User: The target is peptide deformylase from Actinomycetota.

Target sequence: MSDTAQRERTADEQELTRRHREARKEIRVVGDPVLRERAREVTVFDRGLRKLAKRMIRTMKDAPGVGLAAPQVGVLQRLLVYDVDDDPRVLVNPELSEFSDETEEAEEGCLSVPGVTLPVERPVSVHVRGSDEYGDPVDFRAEGFTARVIQHEYDHLEGVLILDRTSRSARAAALRAMREDGGALAAPGAGGL

Starting minibinder: MSFREIGDDFEVDYKGLLHRLLKHLKEGSGNITKEEAVEQFIKDLKEAFADFVNDLIIEAENQ

Predicted starting complex, target first:
């Protein structure tokens, strides 16, 4: 490999590291009161809202994660973003209904609960209504992983964390681990929903 | 922001605008005509591109 190619790869790695670090600095972690408050309805669909959504998508991708809610970046608005299969989407004022009877338990990580993954049981499908960042209606049935991600991010709009959705023993173990090590038990690169 | 980050931001804008356009064209929204949807797409894309170019100029001046 040439010296020029080596220098370019190293610069790319440094940029990626910087972007990871910057994204994680923007993300509020457990203990911050903002994560426990109910987010407010968005009533104005302006360019500022769209810029916020884009910033959230960038933060989510750089962290990395597949979902992010506005309270996680300190903004108490009913806005969430998600990206399944390199297809970023924005939901504003989402409402979930028609939760399937069938559920599935799976491990979830959260950018706001660093260093742990927790088992969380969720409906496998849910109906999603709301708006995009331009105020146009969104109405679809979410299934599988997408349904799981949207439900995770929706919980943030209600001040609910995966700590509230897992077993009492898993919650207790996670809280002890976070207090003792400041994230030493973190699963590096696990990303959040 | 780096030049790569600026490019990534524009790609996000473009993907979202394209998705919205294709949804209108396929569903035949009663809110606007297909012609109006195309006009809106062009308007929004021009805005996103102008923002993208402005970000590039600012970053180039800071290099």
């Amino acid at each position: 490999m040439s010296d020029t190619a080596q220098r370019e790869r190293t610069a790319d790695e440094q940029e990626l590291t910087r972007r990871h670090r910057e994204a994680r600095k923007e993300i509020r972690v457990v203990g911050d009161p903002v994560l426990r408050e109910r987010a407010r309805e968005v009533t104005v669909f302006d360019r500022g809202l769209r810029k916020l959504a884009k910033r959230m998508i960038r933060t989510m991708k750089d962290a990395p994660g597949v979902g992010l809610a506005a309270p996680q970046v300190g903004v108490l608005q009913r806005l969430l973003v998600y990206d399944v299969d390199d297809d970023p989407r924005v939901l504003v004022n989402p409402e979930l209904s028609e939760f399937s009877d069938e559920t599935e338990e799976a491990e979830e990580g959260c950018l706001s609960v660093p260093g742990v993954t927790l088992p969380v049981e969720r409906p496998v499908s849910v109906h999603v209504r709301g708006s995009d960042e331009y105020g146009d209606p969104v109405d679809f049935r979410a299934e599988g992983f997408t349904a799981r991600v949207i439900q995770h991010e929706y919980d943030h709009l209600e001040g609910v964390l995966i700590l509230d959705r897992t077993s009492r023993s898993a919650r207790a173990a996670a809280l002890r681990a976070m207090r003792e090590d400041g994230g030493a038990l973190a699963a590096p690169g696990a990303g959040g929903l | 922001m780096s030049f790569r980050e600026i490019g990534d931001d524009f790609e996000v804008d473009y993907k979202g605008l394209l998705h919205r356009l294709l949804k209108h064209l396929k569903e035949g929204s009663g809110n606007i005509t297909k012609e109006e949807a195309v006009e809106q797409f062009i308007k929004d894309l021009k805005e996103a591109f102008a923002d993208f170019v402005n970000d590039l100029i600012i970053e180039a001046e800071n290099q």

Model: The structures and binding effects discussed here, however plausible, are computed rather than measured.

User: What does D8E+D9N do to binding?

Model: It weakens predicted binding, so the starting design remains the incumbent, the best so far. In the binder's first helix, Asp9 packs against target Lys54 and Arg58 and forms a salt bridge with Arg58, whereas neutral Asn9 hardly reaches either. Glu8 keeps Asp8's bridge to target Arg19 but sits near the like-charged Asp62. Binder Arg20 also loses its bridge to target Asp132. Either swap could be responsible.

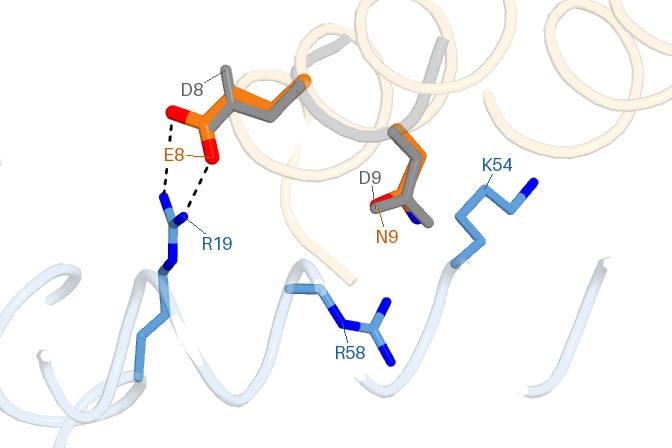
D8E+D9N near target Arg19, Lys54 and Arg58, with old side chains gray, new ones orange and target residues blue. In every panel, a dashed line is a polar contact in that particular model; the text goes by what most predictions agree on, which may be fewer bonds.

User: What would you expect if S2L+D13K were applied to the incumbent?

Model: Expect much weaker binding. The incumbent's loop residue Ser2 hydrogen-bonds to target Glu15, and its first-helix Asp13 pairs with target Lys54. This candidate cannot be placed reliably, so its contacts are unknown. A lysine facing Lys54 plausibly turns attraction into repulsion, though Leu2 also gives up a hydroxyl.

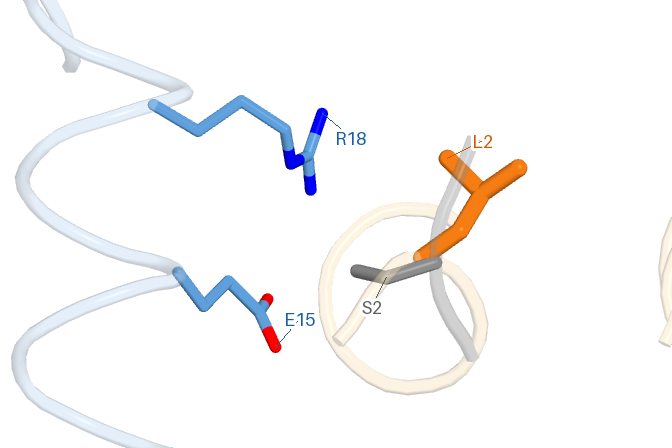
S2L laid onto the earlier design's pose, beside target Glu15 and Arg18.

User: Is H19Y harmful or helpful to the complex?

Model: Very harmful, by prediction. His19, in the binder's first helix, lies against target Arg89 and hydrogen-bonds to it. With tyrosine there, no dependable binding arrangement emerges, which suggests that the larger ring cannot fit or bond as histidine does.

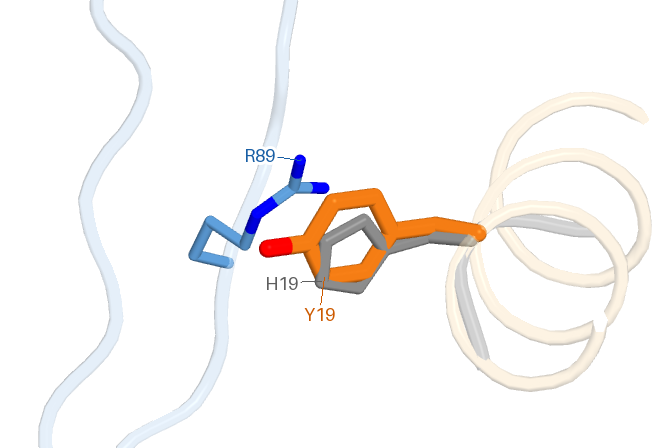
H19Y overlaid on the earlier design's pose, next to target Arg89.

User: Should I expect K15N+D51N to boost binding?

Model: No, expect a steep decline. Binder Lys15 makes a salt bridge and a hydrogen bond to target Asp86, the latter to its backbone, while Asp51 in the second helix pairs with target Arg47. The asparagines remove both charges, a likely cause, but the candidate's position on the target is too uncertain to show what survives.

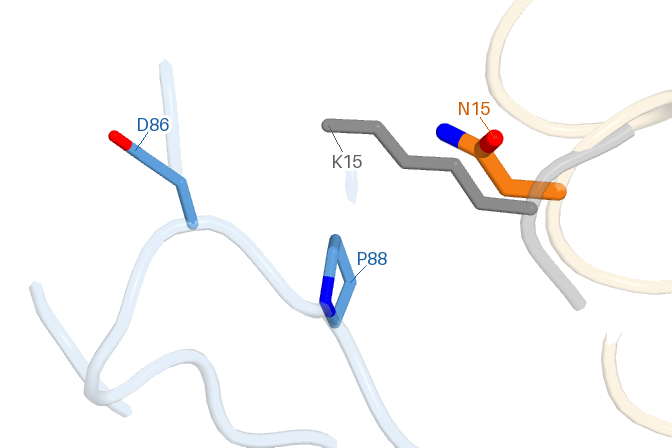
K15N with target Asp86 and Pro88.

User: Does the D51E candidate show enhanced predicted affinity over the incumbent?

Model: No, it is predicted to be comparable, and the swap is not kept. Glutamate preserves the salt bridge to target Arg47, so extra length seems tolerated. Elsewhere, binder Val12 and Lys15 gain packing against target Lys54 and Pro88 respectively, while binder Arg20 loses its bridge to target Asp132.

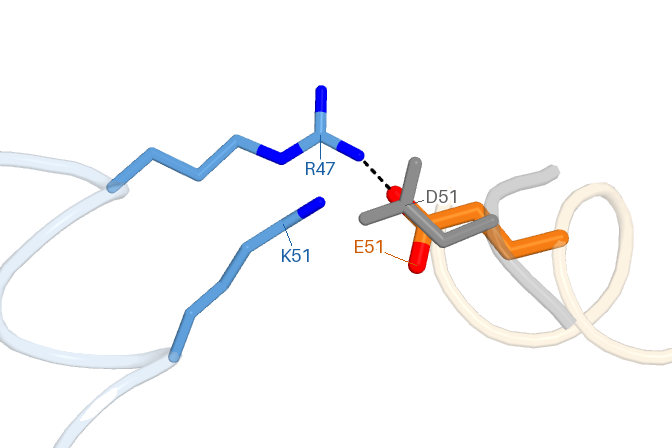
D51E with target Arg47 and Lys51.

User: What does D44N do to binding?

Model: Nothing notable; predicted binding holds steady and the incumbent stays. Asp44, in the binder's second helix, only grazes target Tyr134, while Asn44 rests against it. Any benefit may be offset by the loss of binder Lys23's hydrogen bond to the backbone of target Pro137.

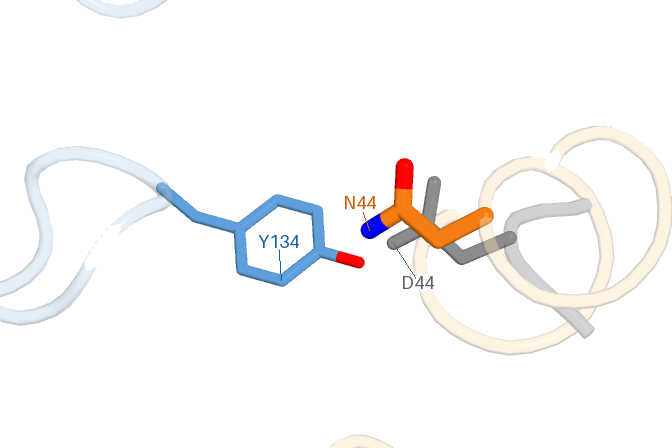
D44N beside target Tyr134.

User: What would you expect from I32M?

Model: Expect roughly unchanged binding, leaving the starting design in place. Neither isoleucine nor methionine makes lasting contact with the target from this binder loop. The bridge from binder Arg20 to target Asp132 drops out again, apparently at little cost.

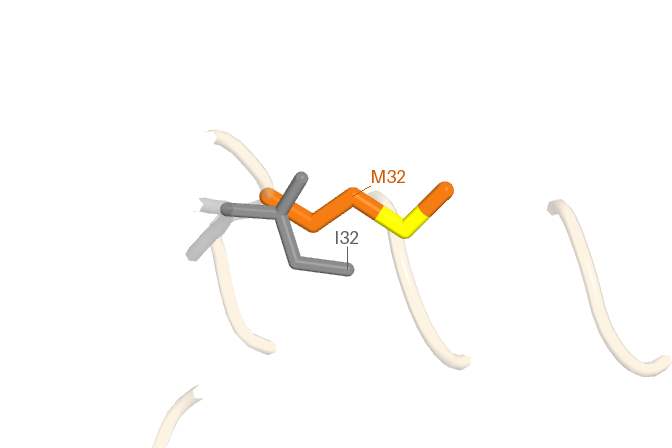
I32M, with no target residue close enough to be drawn.

User: Is G16L harmful or helpful?

Model: Very helpful in the predictions, and this candidate becomes the incumbent. Gly16, in the binder's first helix, has no side chain and no consistent contact. Leu16 nestles against target Ile57, Pro88, Arg89 and Val90, probably burying a largely nonpolar patch that glycine leaves uncovered. Leucine also favors a helix more than glycine does. Nearby, binder Lys15 gains packing against target Pro88, although binder Glu11 now approaches the target's like-charged Asp86.

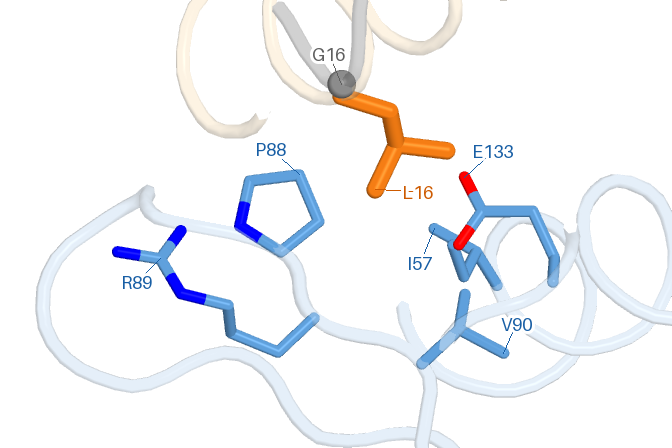
G16L among target Ile57, Pro88, Arg89, Val90 and Glu133.

User: Should I expect D8W+K15D, on top of G16L, to boost binding?

Model: No, expect a sharp decline, with no trustworthy placement on the target. Tryptophan cannot reproduce binder Asp8's salt bridge to target Arg19, and Asp15 puts a negative charge where Lys15 pairs with target Asp86. Both are plausible causes, and their effects cannot be separated here.

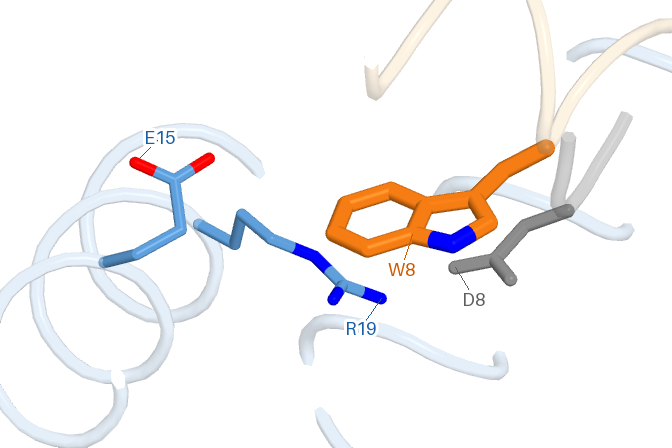
D8W with target Glu15 and Arg19.

User: Does L16Q+L17K show enhanced predicted affinity over the incumbent?

Model: No, computed affinity is greatly diminished. Polar Gln16 only skims the patch that binder Leu16 covers, and Lys17 replaces Leu17's packing against target Tyr134 with a hydrogen bond. Binder Lys15 also loses its salt bridge to target Asp86 and its packing against Pro88. This part of the first helix seems to need nonpolar contact, though neither swap is isolated.

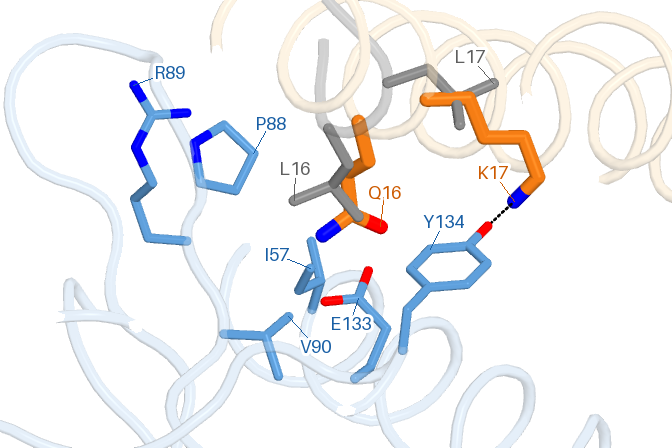
L16Q+L17K with target Ile57, Pro88, Arg89, Val90, Glu133 and Tyr134.

User: What does S2K+H24V do to binding?

Model: It weakens modelled binding. Binder Ser2 hydrogen-bonds to target Glu15, and His24, late in the first helix, just brushes target Asp136 in the incumbent. Neither replacement holds a contact, and binder Arg4 stops packing against Glu15. A looser grip around that glutamate may explain the decline, but Val24 could contribute.

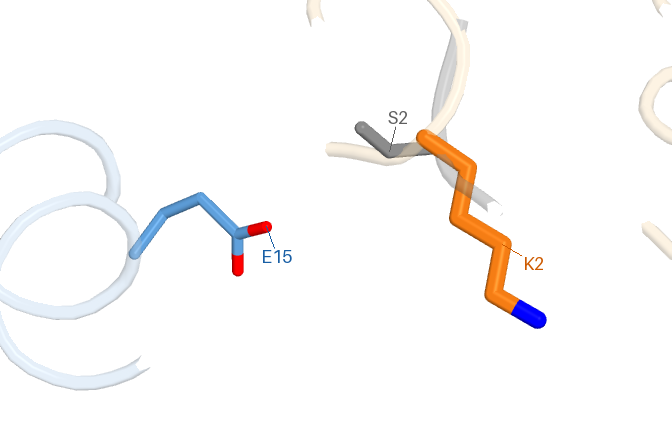
S2K near target Glu15.

User: Is K15A harmful or helpful to the complex?

Model: Harmful, according to the prediction. Binder Ala15 still touches target Pro88 but lacks lysine's salt bridge and hydrogen bond to target Asp86. Binding is expected to fall even though binder Glu11 no longer crowds that aspartate, so this lone swap suggests that the lysine's polar contacts matter.

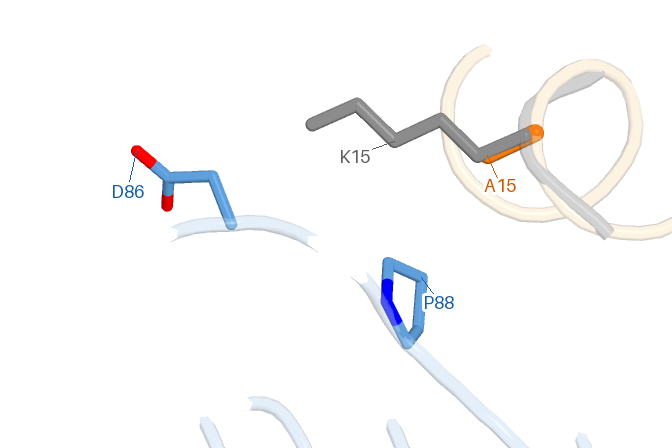
K15A with target Asp86 and Pro88.

User: Should I expect H19N+R20L to boost binding?

Model: No, expect a large drop. In the incumbent, His19 engages target Arg89, while Arg20 bridges to target Asp132 and Asp136 and lies against Tyr134. The candidate has no reliable bound structure. Presumably leucine leaves those acids without a partner, and the shorter asparagine may fail to reach Arg89.

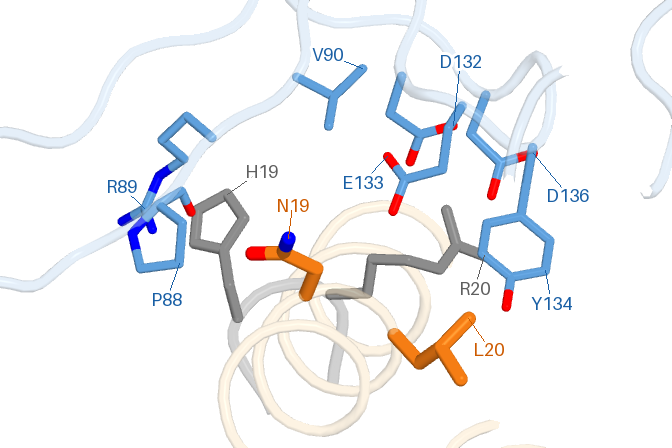
H19N+R20L laid onto the earlier design's pose, with target Pro88, Arg89, Val90, Asp132, Glu133, Tyr134 and Asp136.

User: Does V12I+V53K show enhanced predicted affinity over the incumbent?

Model: Yes, computed affinity is enhanced, and both swaps join G16L in the new incumbent. In the first helix, Val12 contacts target Ile57, while the slightly larger Ile12 also reaches target Lys54 and Arg58, whose side chains have nonpolar stems. Binder Lys23 gains a salt bridge to target Asp132. Position 53, in the second helix, makes no sustained contact before or after. Ile12 is therefore the likelier contributor, but it is not tested alone.

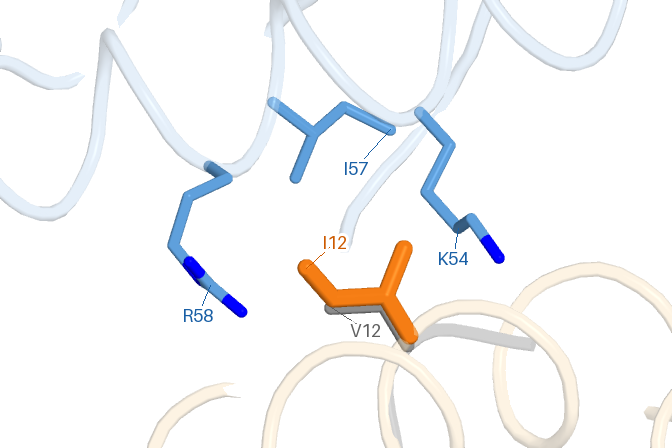
V12I with target Lys54, Ile57 and Arg58.

User: What does R4K+R20A do to binding?

Model: It greatly weakens predicted binding. Binder Arg4 pairs with target Asp12 and leans on Glu15, whereas Lys4 does neither and sits near the target's positive Arg19. Binder Ala20 still meets target Tyr134 but cannot bridge to Asp132 or Asp136. Packing suffers too, as binder Ile12 loses target Lys54, and binder Leu16 loses target Pro88 and Arg89. The arginines may together help seat the helix.

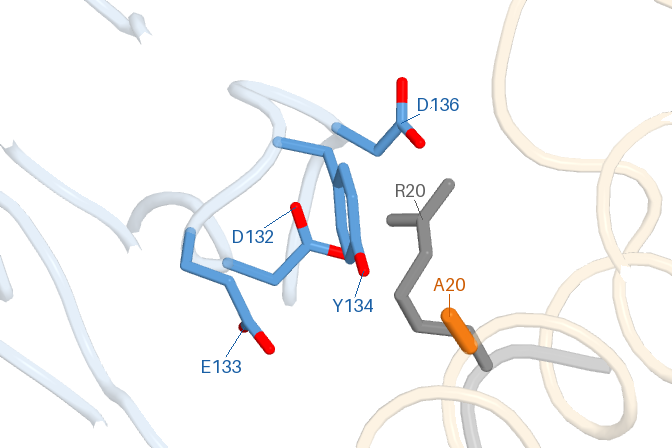
R20A with target Asp132, Glu133, Tyr134 and Asp136.

User: What would you expect if M1K+L16W were applied?

Model: Expect much weaker binding. The binder's first residue only grazes target Arg58 either way. Trp16 retains leucine's contact with target Ile57 and Val90 but leaves Pro88 and Arg89 for Arg50, Ala53, Lys54 and Glu133. Meanwhile, binder Ile12, Lys23 and Asp44 lose their respective contacts with target Arg58, Asp132 and Tyr134. The bulky ring probably disturbs the surrounding fit, though a role for Lys1 cannot be excluded.

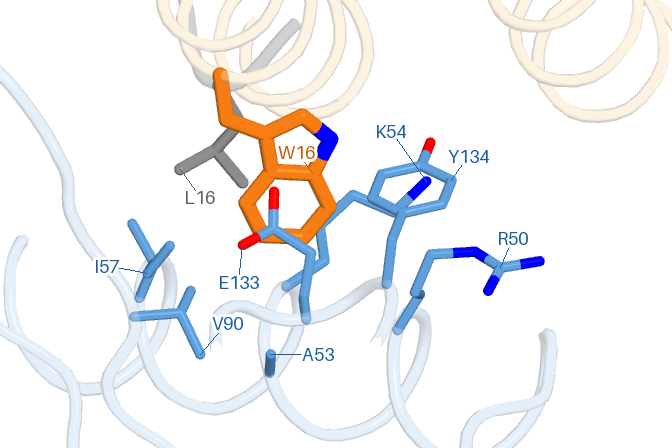
L16W among target Arg50, Ala53, Lys54, Ile57, Val90, Glu133 and Tyr134.

User: Is D51E harmful or helpful in the current incumbent?

Model: Neither; the prediction is roughly neutral, so Asp51 stays. As in the starting design, either acid pairs with target Arg47. Binder Leu16 loses its packing against target Arg89, with no evident penalty.

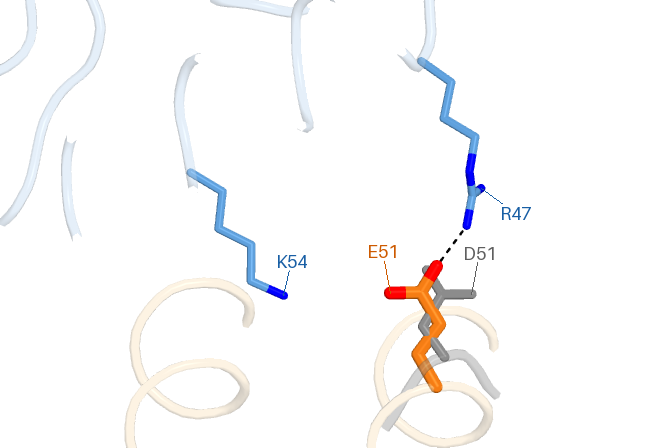
D51E with target Arg47 and Lys54.

User: Which design is best overall?

Model: The one carrying V12I+G16L+V53K, which is predicted to bind far better than the start and has a confidently modelled interface.

Final sequence: MSFREIGDDFEIDYKLLLHRLLKHLKEGSGNITKEEAVEQFIKDLKEAFADFKNDLIIEAENQ

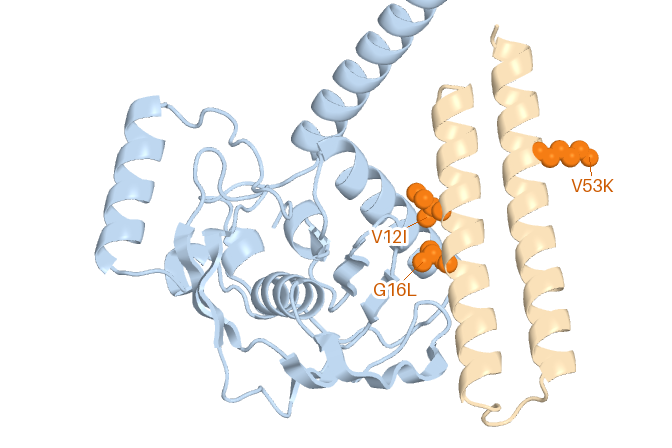
The whole final complex, with the target pale blue, the binder pale orange and the side chains changed by V12I+G16L+V53K as orange spheres.

User: What does this target want from a binder?

Model: The predictions favor an interface carried by the first helix, with a nonpolar center flanked by matched charges. The clearest preference is for leucine at binder position 16, against target Ile57, Pro88, Arg89 and Val90. Binder Ile12 appears to extend that packing, and Leu17 covers target Tyr134.

Around this center, they favor binder Lys15 for target Asp86 and binder His19 for target Arg89, each supported by a lone swap. Paired swaps suggest keeping binder Arg20 for target Asp132 and Asp136, binder Ser2 and Arg4 for target Glu15 and Asp12, and binder Asp8, Asp9 and Asp13 for target Arg19, Arg58 and Lys54. There is more freedom away from the first helix, where position 51 accepts either acid opposite target Arg47, and conservative swaps at 32 and 44 change little.

The predictions argue against neutralizing or reversing paired charges and against tyrosine at position 19. At position 16, they disfavor glycine and, with less certainty, a side chain as polar as glutamine or as bulky as tryptophan.